Redesigning a nanobody against Rap guanine nucleotide exchange factor 5

The target is the N-terminal Ras-GEF domain of human Rap guanine nucleotide exchange factor 5: DRYVVVSGTPEKILEHLLNDLHLEEVQDKETETLLDDFLLTYTVFMTTDDLCQALLRHYSAKKYQGKEENSDVPRRKRKVLHLVSQWIALYKDWLPEDEHSKMFLKTIYRNVLDDVYEYPILEKELKEFQKILG

The starting binder is a nanobody: EVQLVESGGGVVQPGGSLRLSCAASGFPFSKSSLYWYRQAAGIERELIASIFFKGVAAYVDSVKGRFTISRDNSENTMYLQMNSLRAEDTGLYYCAKLNSSFRRSRAPNLGDLAVWGQGTLVTVSS

The two are predicted to dock like this:
Amino acid sequence: DRYVVVSGTPEKILEHLLNDLHLEEVQDKETETLLDDFLLTYTVFMTTDDLCQALLRHYSAKKYQGKEENSDVPRRKRKVLHLVSQWIALYKDWLPEDEHSKMFLKTIYRNVLDDVYEYPILEKELKEFQKILG
Amino acid sequence: EVQLVESGGGVVQPGGSLRLSCAASGFPFSKSSLYWYRQAAGIERELIASIFFKGVAAYVDSVKGRFTISRDNSENTMYLQMNSLRAEDTGLYYCAKLNSSFRRSRAPNLGDLAVWGQGTLVTVSS
């Protein structure tokens, strides 16, 4: 018998989600299901503020996992922004009204505006965010 | 057809342990996320633990550290090891799978998305 027991921290789930996303490829249905399941259930396991803080940490991370692992900072930022866009789409009726998530969205949008000068590849995500935030 | 069958419930004293099983069929088990819910009398079902298809688990605070969710993909079975049981853990325990066909335009009620088993009763009595 094989048993998989992993720590129950929501941040480890988020880390797996971000590692598994493939922005330039067709996502397999298992990855889309994992993302949907996480976004549907996270409110049971963590506060919205906890998720906001975790997403901001991942967006701003400067650490690289060695030279053999891609040290592609802009690719990591794009993955976080993709997850945020799915999150907004799912909860558009209340997410912009929550004070913690509203401040987070303003903060990450400001960060993307600043980052586009260094990482022009983020322009696509900036445009998508501008549409969502209006 | 998706089928989920819970077993392993029973009567136990506070501080005791039980291991619940959820036998699954009718879907690609190894590629699915699965959930444990519980329902105390007069209360709606509450999600208490999740195990994602890559084996990452999440727990609500009230069971974290006492309960361990796991899966055996070769047996199409999910487990819930419950230790240090308390009176408030009494209830019906359900395994569940979410229906992945929902629309992304808004968050649906989780209970409406779930495919449920029949439940197994856990009674913790002093």

The site combines a hydrophobic helical surface (target I13, L34, F38, L40, V44, F45), acidic residues (D20, E30, D37) and an N-terminal strand around Y3. The nanobody starts with CDR1 facing target E30 and D37, CDR2 on the hydrophobic surface, and CDR3 around L40.

Numbering is sequential along each chain, with no antibody scheme. Each step modifies the parent sequence, the best design so far. All structures and binding effects here are computed, and none is measured.

Step 1 changes R to E at position 104 and P to L at position 108, and predicted binding is about the same. These CDR3 substitutions give up a hydrogen bond to target Q86 and packing against L40. The pose shifts, and neither contact appears essential here.

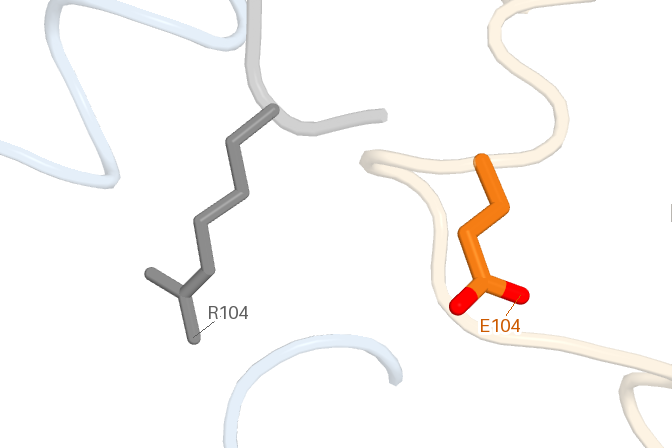
R to E at position 104, with the old binder laid onto the new pose; close-ups show old side chains in gray, new ones in orange and any target residues in blue. Throughout, dashed lines are the polar contacts of just the one model drawn; the discussion ignores those that don't recur across predictions.

Step 2 changes R to M at position 104, L to S at position 110 and L to W at position 113, and the variant is predicted to bind more weakly. Both CDR3 leucines rest on target L40 in the parent, whereas the variant has no reliable placement. Small, polar serine and bulky tryptophan may suit that patch poorly.

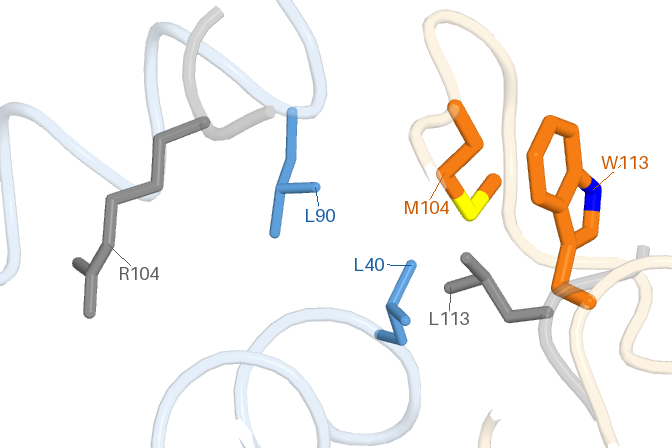
R to M at position 104 and L to W at position 113 near target L40 and L90, with the old binder overlaid on the new pose.

Step 3, V to M at position 56 with L to W at position 98, is predicted to bind more weakly. The parent's valine sits against target I13 and H16, and its leucine against D37. The larger replacements may crowd the interface, but the modelled complex is too uncertain to tell.

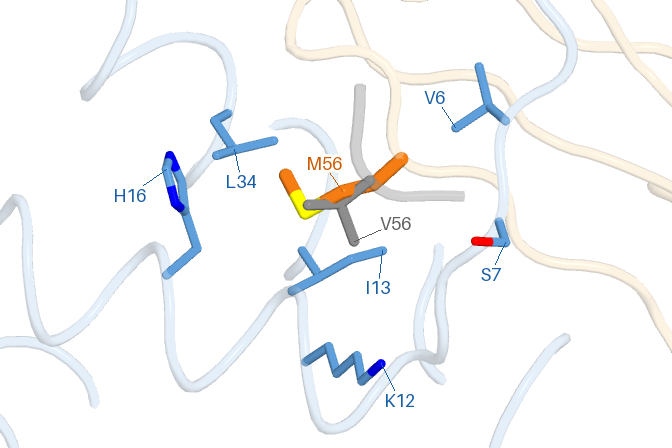
V to M at position 56, with target K12, I13 and H16.

In step 4, K to R at position 31 and K to E at position 54 leave predicted binding largely unchanged. The arginine keeps a salt bridge to target E30 and adds one to D28. The glutamate replaces a salt bridge to target D20 with two neighboring negative charges. Gain and loss may offset each other in the shifted pose.

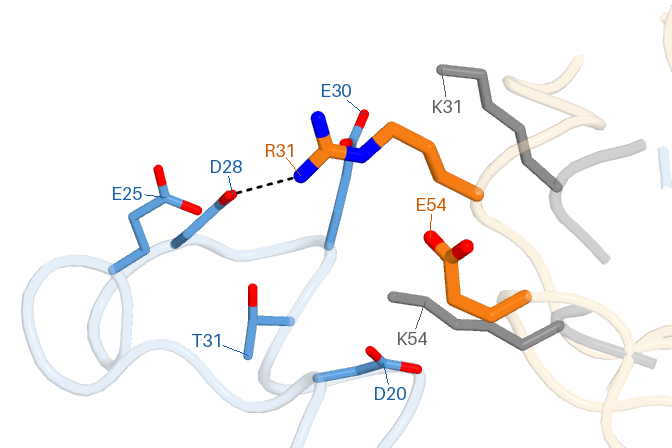
K to R at position 31 and K to E at position 54, with target D20, D28 and E30.

Step 5 pairs K to R at position 31 with A to S at position 107, and is predicted to bind about as tightly as the parent. The salt bridge to target E30 survives. In CDR3, serine trades alanine's contacts with target L90 and Y91 for a hydrogen bond to D93, apparently an even exchange.

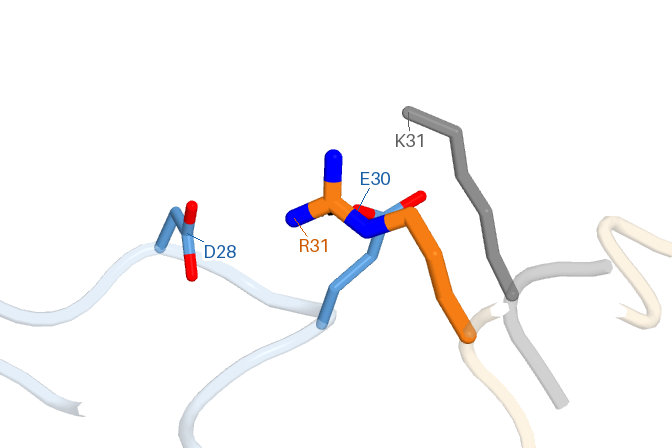
K to R at position 31, beside target D28 and E30.

Step 6 changes K to H at position 31 and Y to R at position 35, with little effect on predicted binding. The pose shifts and CDR1 loses its salt bridge to target E30, while the arginine forms one with D37 and a hydrogen bond to T41. The charge pairing moves without evident benefit.

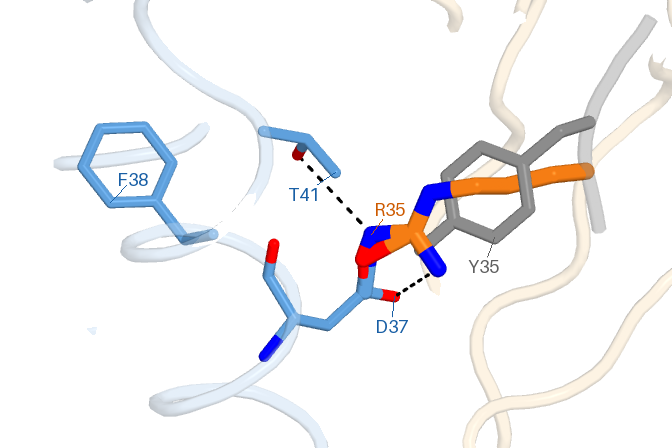
Y to R at position 35, with target D37, F38 and T41.

Step 7 introduces A to I at position 107 and L to I at position 113, and predicted binding holds level. Both isoleucines only graze the target, losing a backbone hydrogen bond to its L90 and close packing on L40. These CDR3 positions seem to tolerate a looser fit.

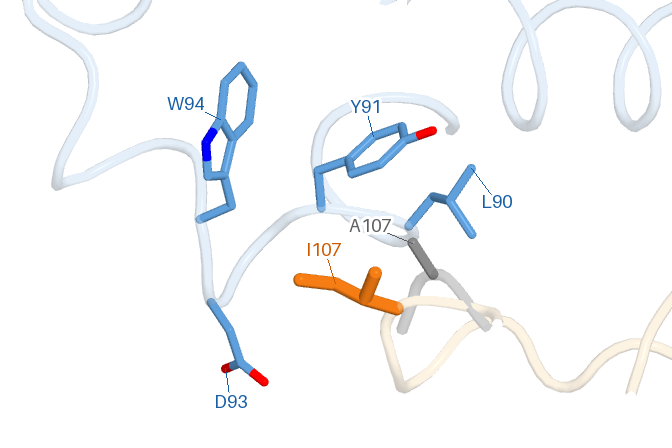
A to I at position 107, near target L90, Y91, D93 and W94.

Step 8 combines K to R at position 31, R to S at position 104 and A to S at position 107, and is predicted to bind more weakly, though with some doubt. In a shifted pose, the arginine touches target E30 without a salt bridge, and the short serines lose the contacts with target Q86, L90 and Y91. Losses tolerated separately may add up.

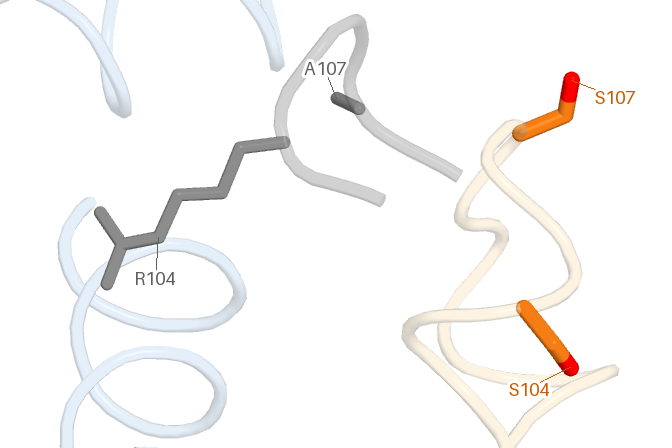
R to S at position 104 and A to S at position 107, with the old binder overlaid on the new pose.

With K to R at position 31 and F to E at position 52, step 9 is predicted to bind more weakly. The parent's phenylalanine nestles among target I13, L34 and F38, but the variant finds no convincing pose. Burying a charge there is plausibly costly, although the substitution is not tested alone. The starting design remains the parent sequence.

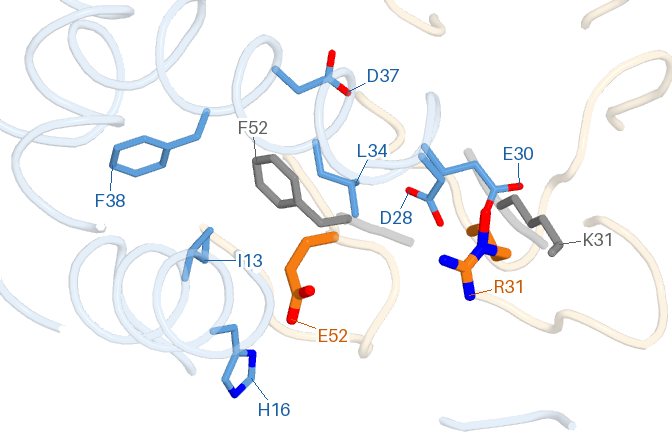
F to E at position 52 and K to R at position 31, with target I13, E30, L34 and F38.

Step 10 changes K to N at position 31 and G to I at position 55, and the variant is predicted to bind more tightly. Where glycine only skims the target's N-terminal segment, isoleucine lies against Y3 and makes a backbone hydrogen bond with V6. Salt bridges to target E30 and D20 disappear, so the added packing may outweigh them, though the two substitutions cannot be separated. Both enter the parent sequence.

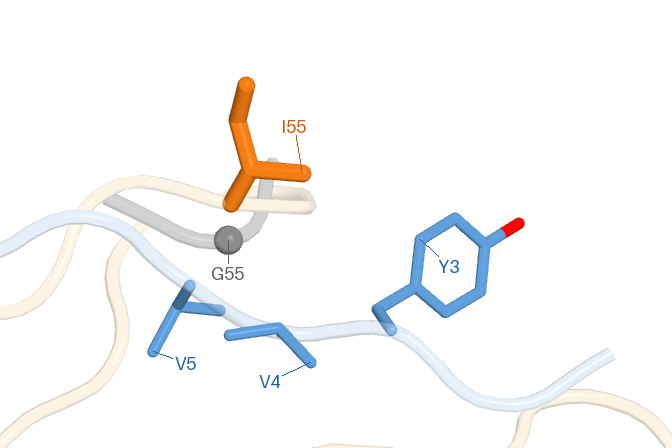
G to I at position 55, with target Y3, V4 and V5.

Step 11, S to A at position 33 with L to I at position 98, is predicted to bind more weakly. Alanine cannot keep serine's hydrogen bond to target D37, and isoleucine, which branches closer to the backbone, loosens the contact with L40. Backbone bonds to target V6 also vanish, suggesting a wider disturbance. The parent sequence stays.

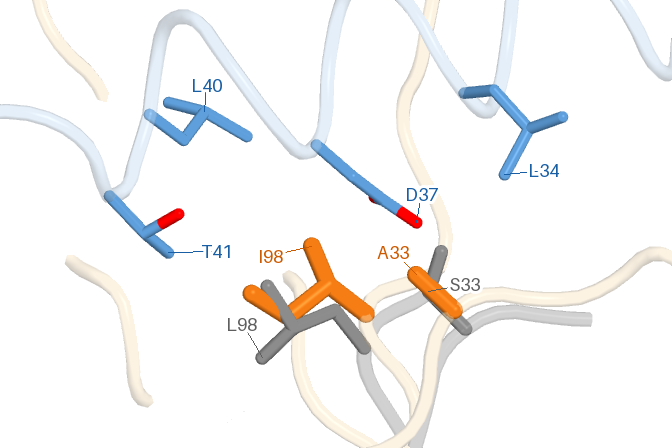
L to I at position 98 and S to A at position 33, with target L34, D37, L40 and T41.

In step 12, V to I at position 56 and P to R at position 108 give a variant predicted to bind more weakly. Isoleucine preserves the contacts with target I13 and H16, but arginine loses proline's contact with L40. Step 1 tolerates losing that proline, so the lost contact alone does not explain the result. Neither substitution is kept.

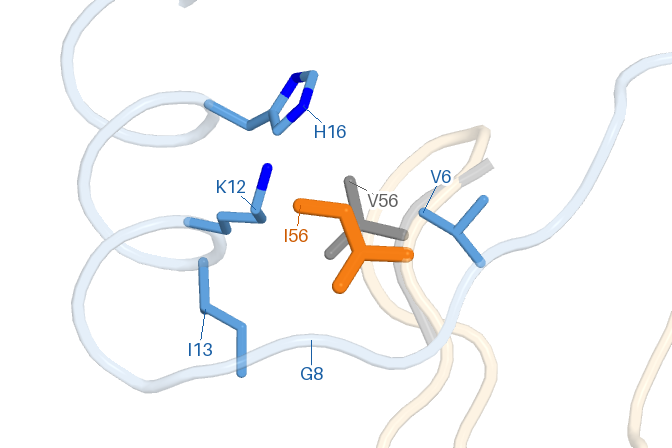
V to I at position 56, with target K12, I13 and H16.

Step 13 makes two substitutions, F to W at position 52 and A to S at position 107, and is predicted to bind more tightly. In this parent, phenylalanine contacts only target F38. Tryptophan spreads across target I13, F38, T41, Y42 and F45 and hydrogen bonds to T41, while serine loses alanine's faint touch on L90. A larger ring with a hydrogen bond donor plausibly fills the site better, though its effect is not isolated. Both carry forward.

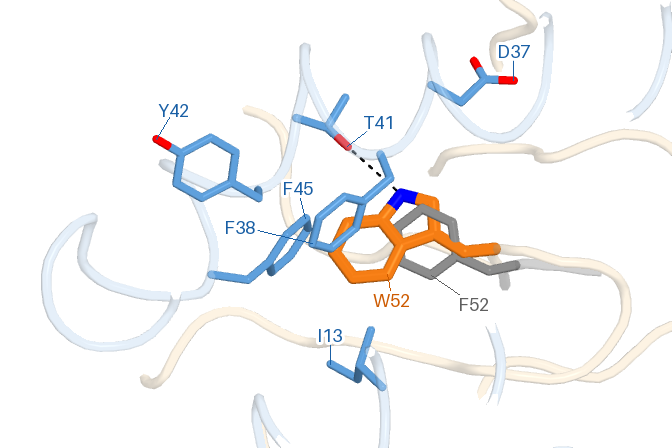
F to W at position 52, among target I13, F38, T41, Y42 and F45.

Step 14 changes L to I at position 98 and F to W at position 102, and the result is predicted to bind more weakly. Isoleucine still touches target D37, and tryptophan gains contacts with D36, L40, A89 and L90 that phenylalanine lacks. However, the pose shifts, and binder W52 loses its packing on target F38 and its bond to T41. The CDR3 gain may come at CDR2's expense, and the pair is dropped.

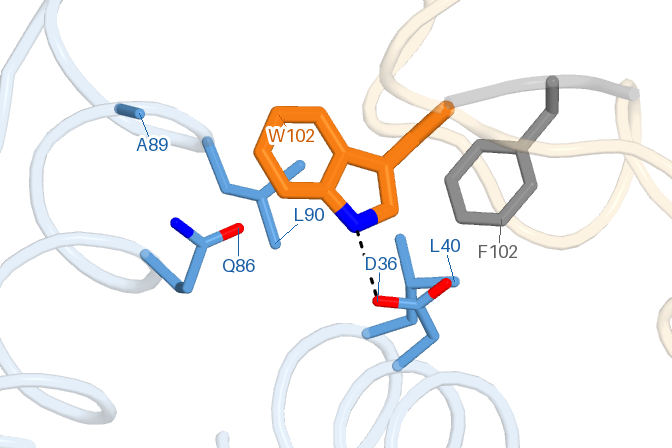
F to W at position 102, with target D36, L40, A89 and L90.

With Y to L at position 35 and R to Q at position 103, step 15 is predicted to bind more tightly. Leucine gives up tyrosine's hydrogen bond to target D37 and just brushes T41. Glutamine loses salt bridges to target E32 and D36, although binder R104 takes over the latter. The contacts do not readily explain the improvement. Both substitutions join the parent sequence.

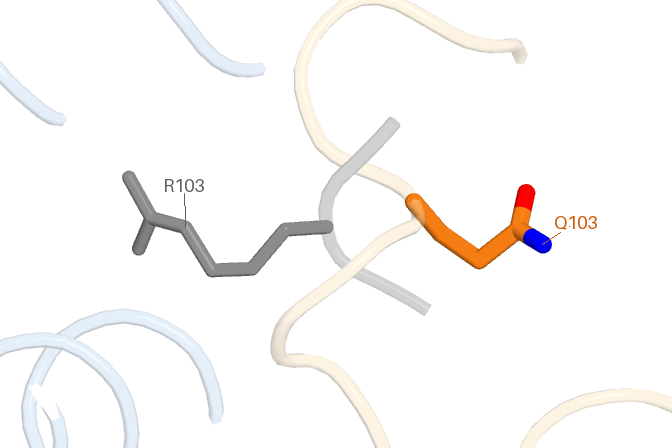
R to Q at position 103, with the old binder overlaid on the new pose.

Step 16 combines S to A at position 33, A to G at position 57 and F to W at position 102, and is predicted to bind more tightly. Position 33 stays against target D37, and neither ring at position 102 holds a lasting contact. Binder positions 55 and 57 lose backbone bonds to target V6, while binder Y59 gains a hydrogen bond to the backbone of target V5 and binder K54 meets target Y3.

Glycine's flexibility may let CDR2 resettle along this segment, but no substitution can be credited alone. Unlike in step 11, the parent's S33 has no hydrogen bond to target D37 to lose, which may make alanine easier to accept. All three are kept.

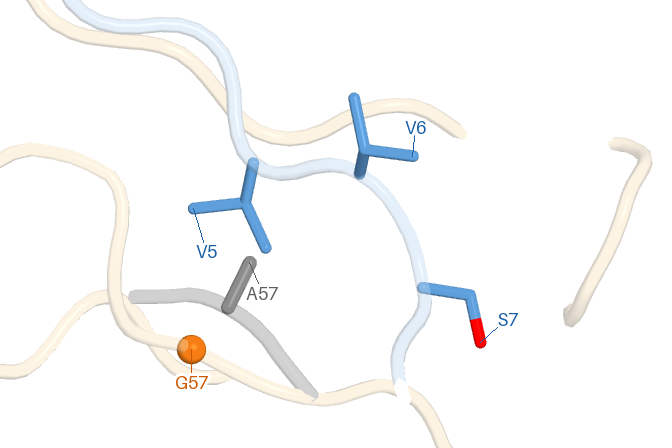
A to G at position 57, with target V5, V6 and S7.

The step 16 design is the best overall, with a confidently modelled interface, and is predicted to bind far more tightly than the start: EVQLVESGGGVVQPGGSLRLSCAASGFPFSNSALLWYRQAAGIERELIASIWFKIVGAYVDSVKGRFTISRDNSENTMYLQMNSLRAEDTGLYYCAKLNSSWQRSRSPNLGDLAVWGQGTLVTVSS

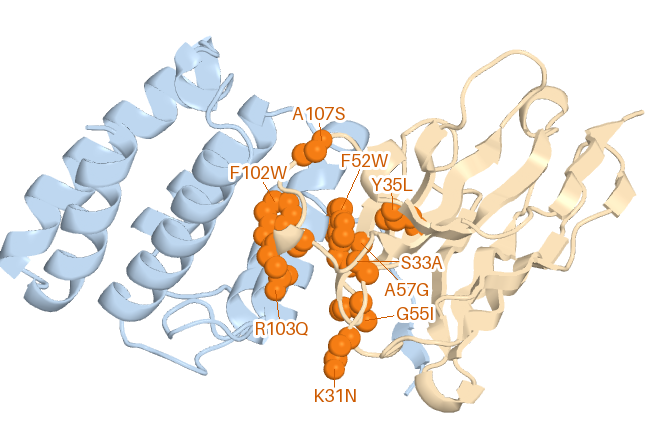
The final complex, with the target in pale blue, the binder in pale orange and side chains that differ from the start as orange spheres.

The predictions favor a binder centered on a hydrophobic CDR2. That means a large aromatic at position 52 against target I13, F38 and F45, able to hydrogen bond to T41, followed by phenylalanine at 53 and branched nonpolar side chains at 55 and 56. They also favor pairing with the target's N-terminal backbone, supplied here by binder Y59 and framework I69, R71 and N73. Binder leucines at 47, 98, 110 and 113 cover the helix around target L40 and T41.

Extra salt bridges bring no clear predicted gain, and neutral side chains at binder positions 31, 33 and 35 suffice despite the nearby acids. The predictions disfavor combinations that put a charge at binder position 52, replace the leucines at 98 or 110, or add CDR3 contacts while unseating CDR2.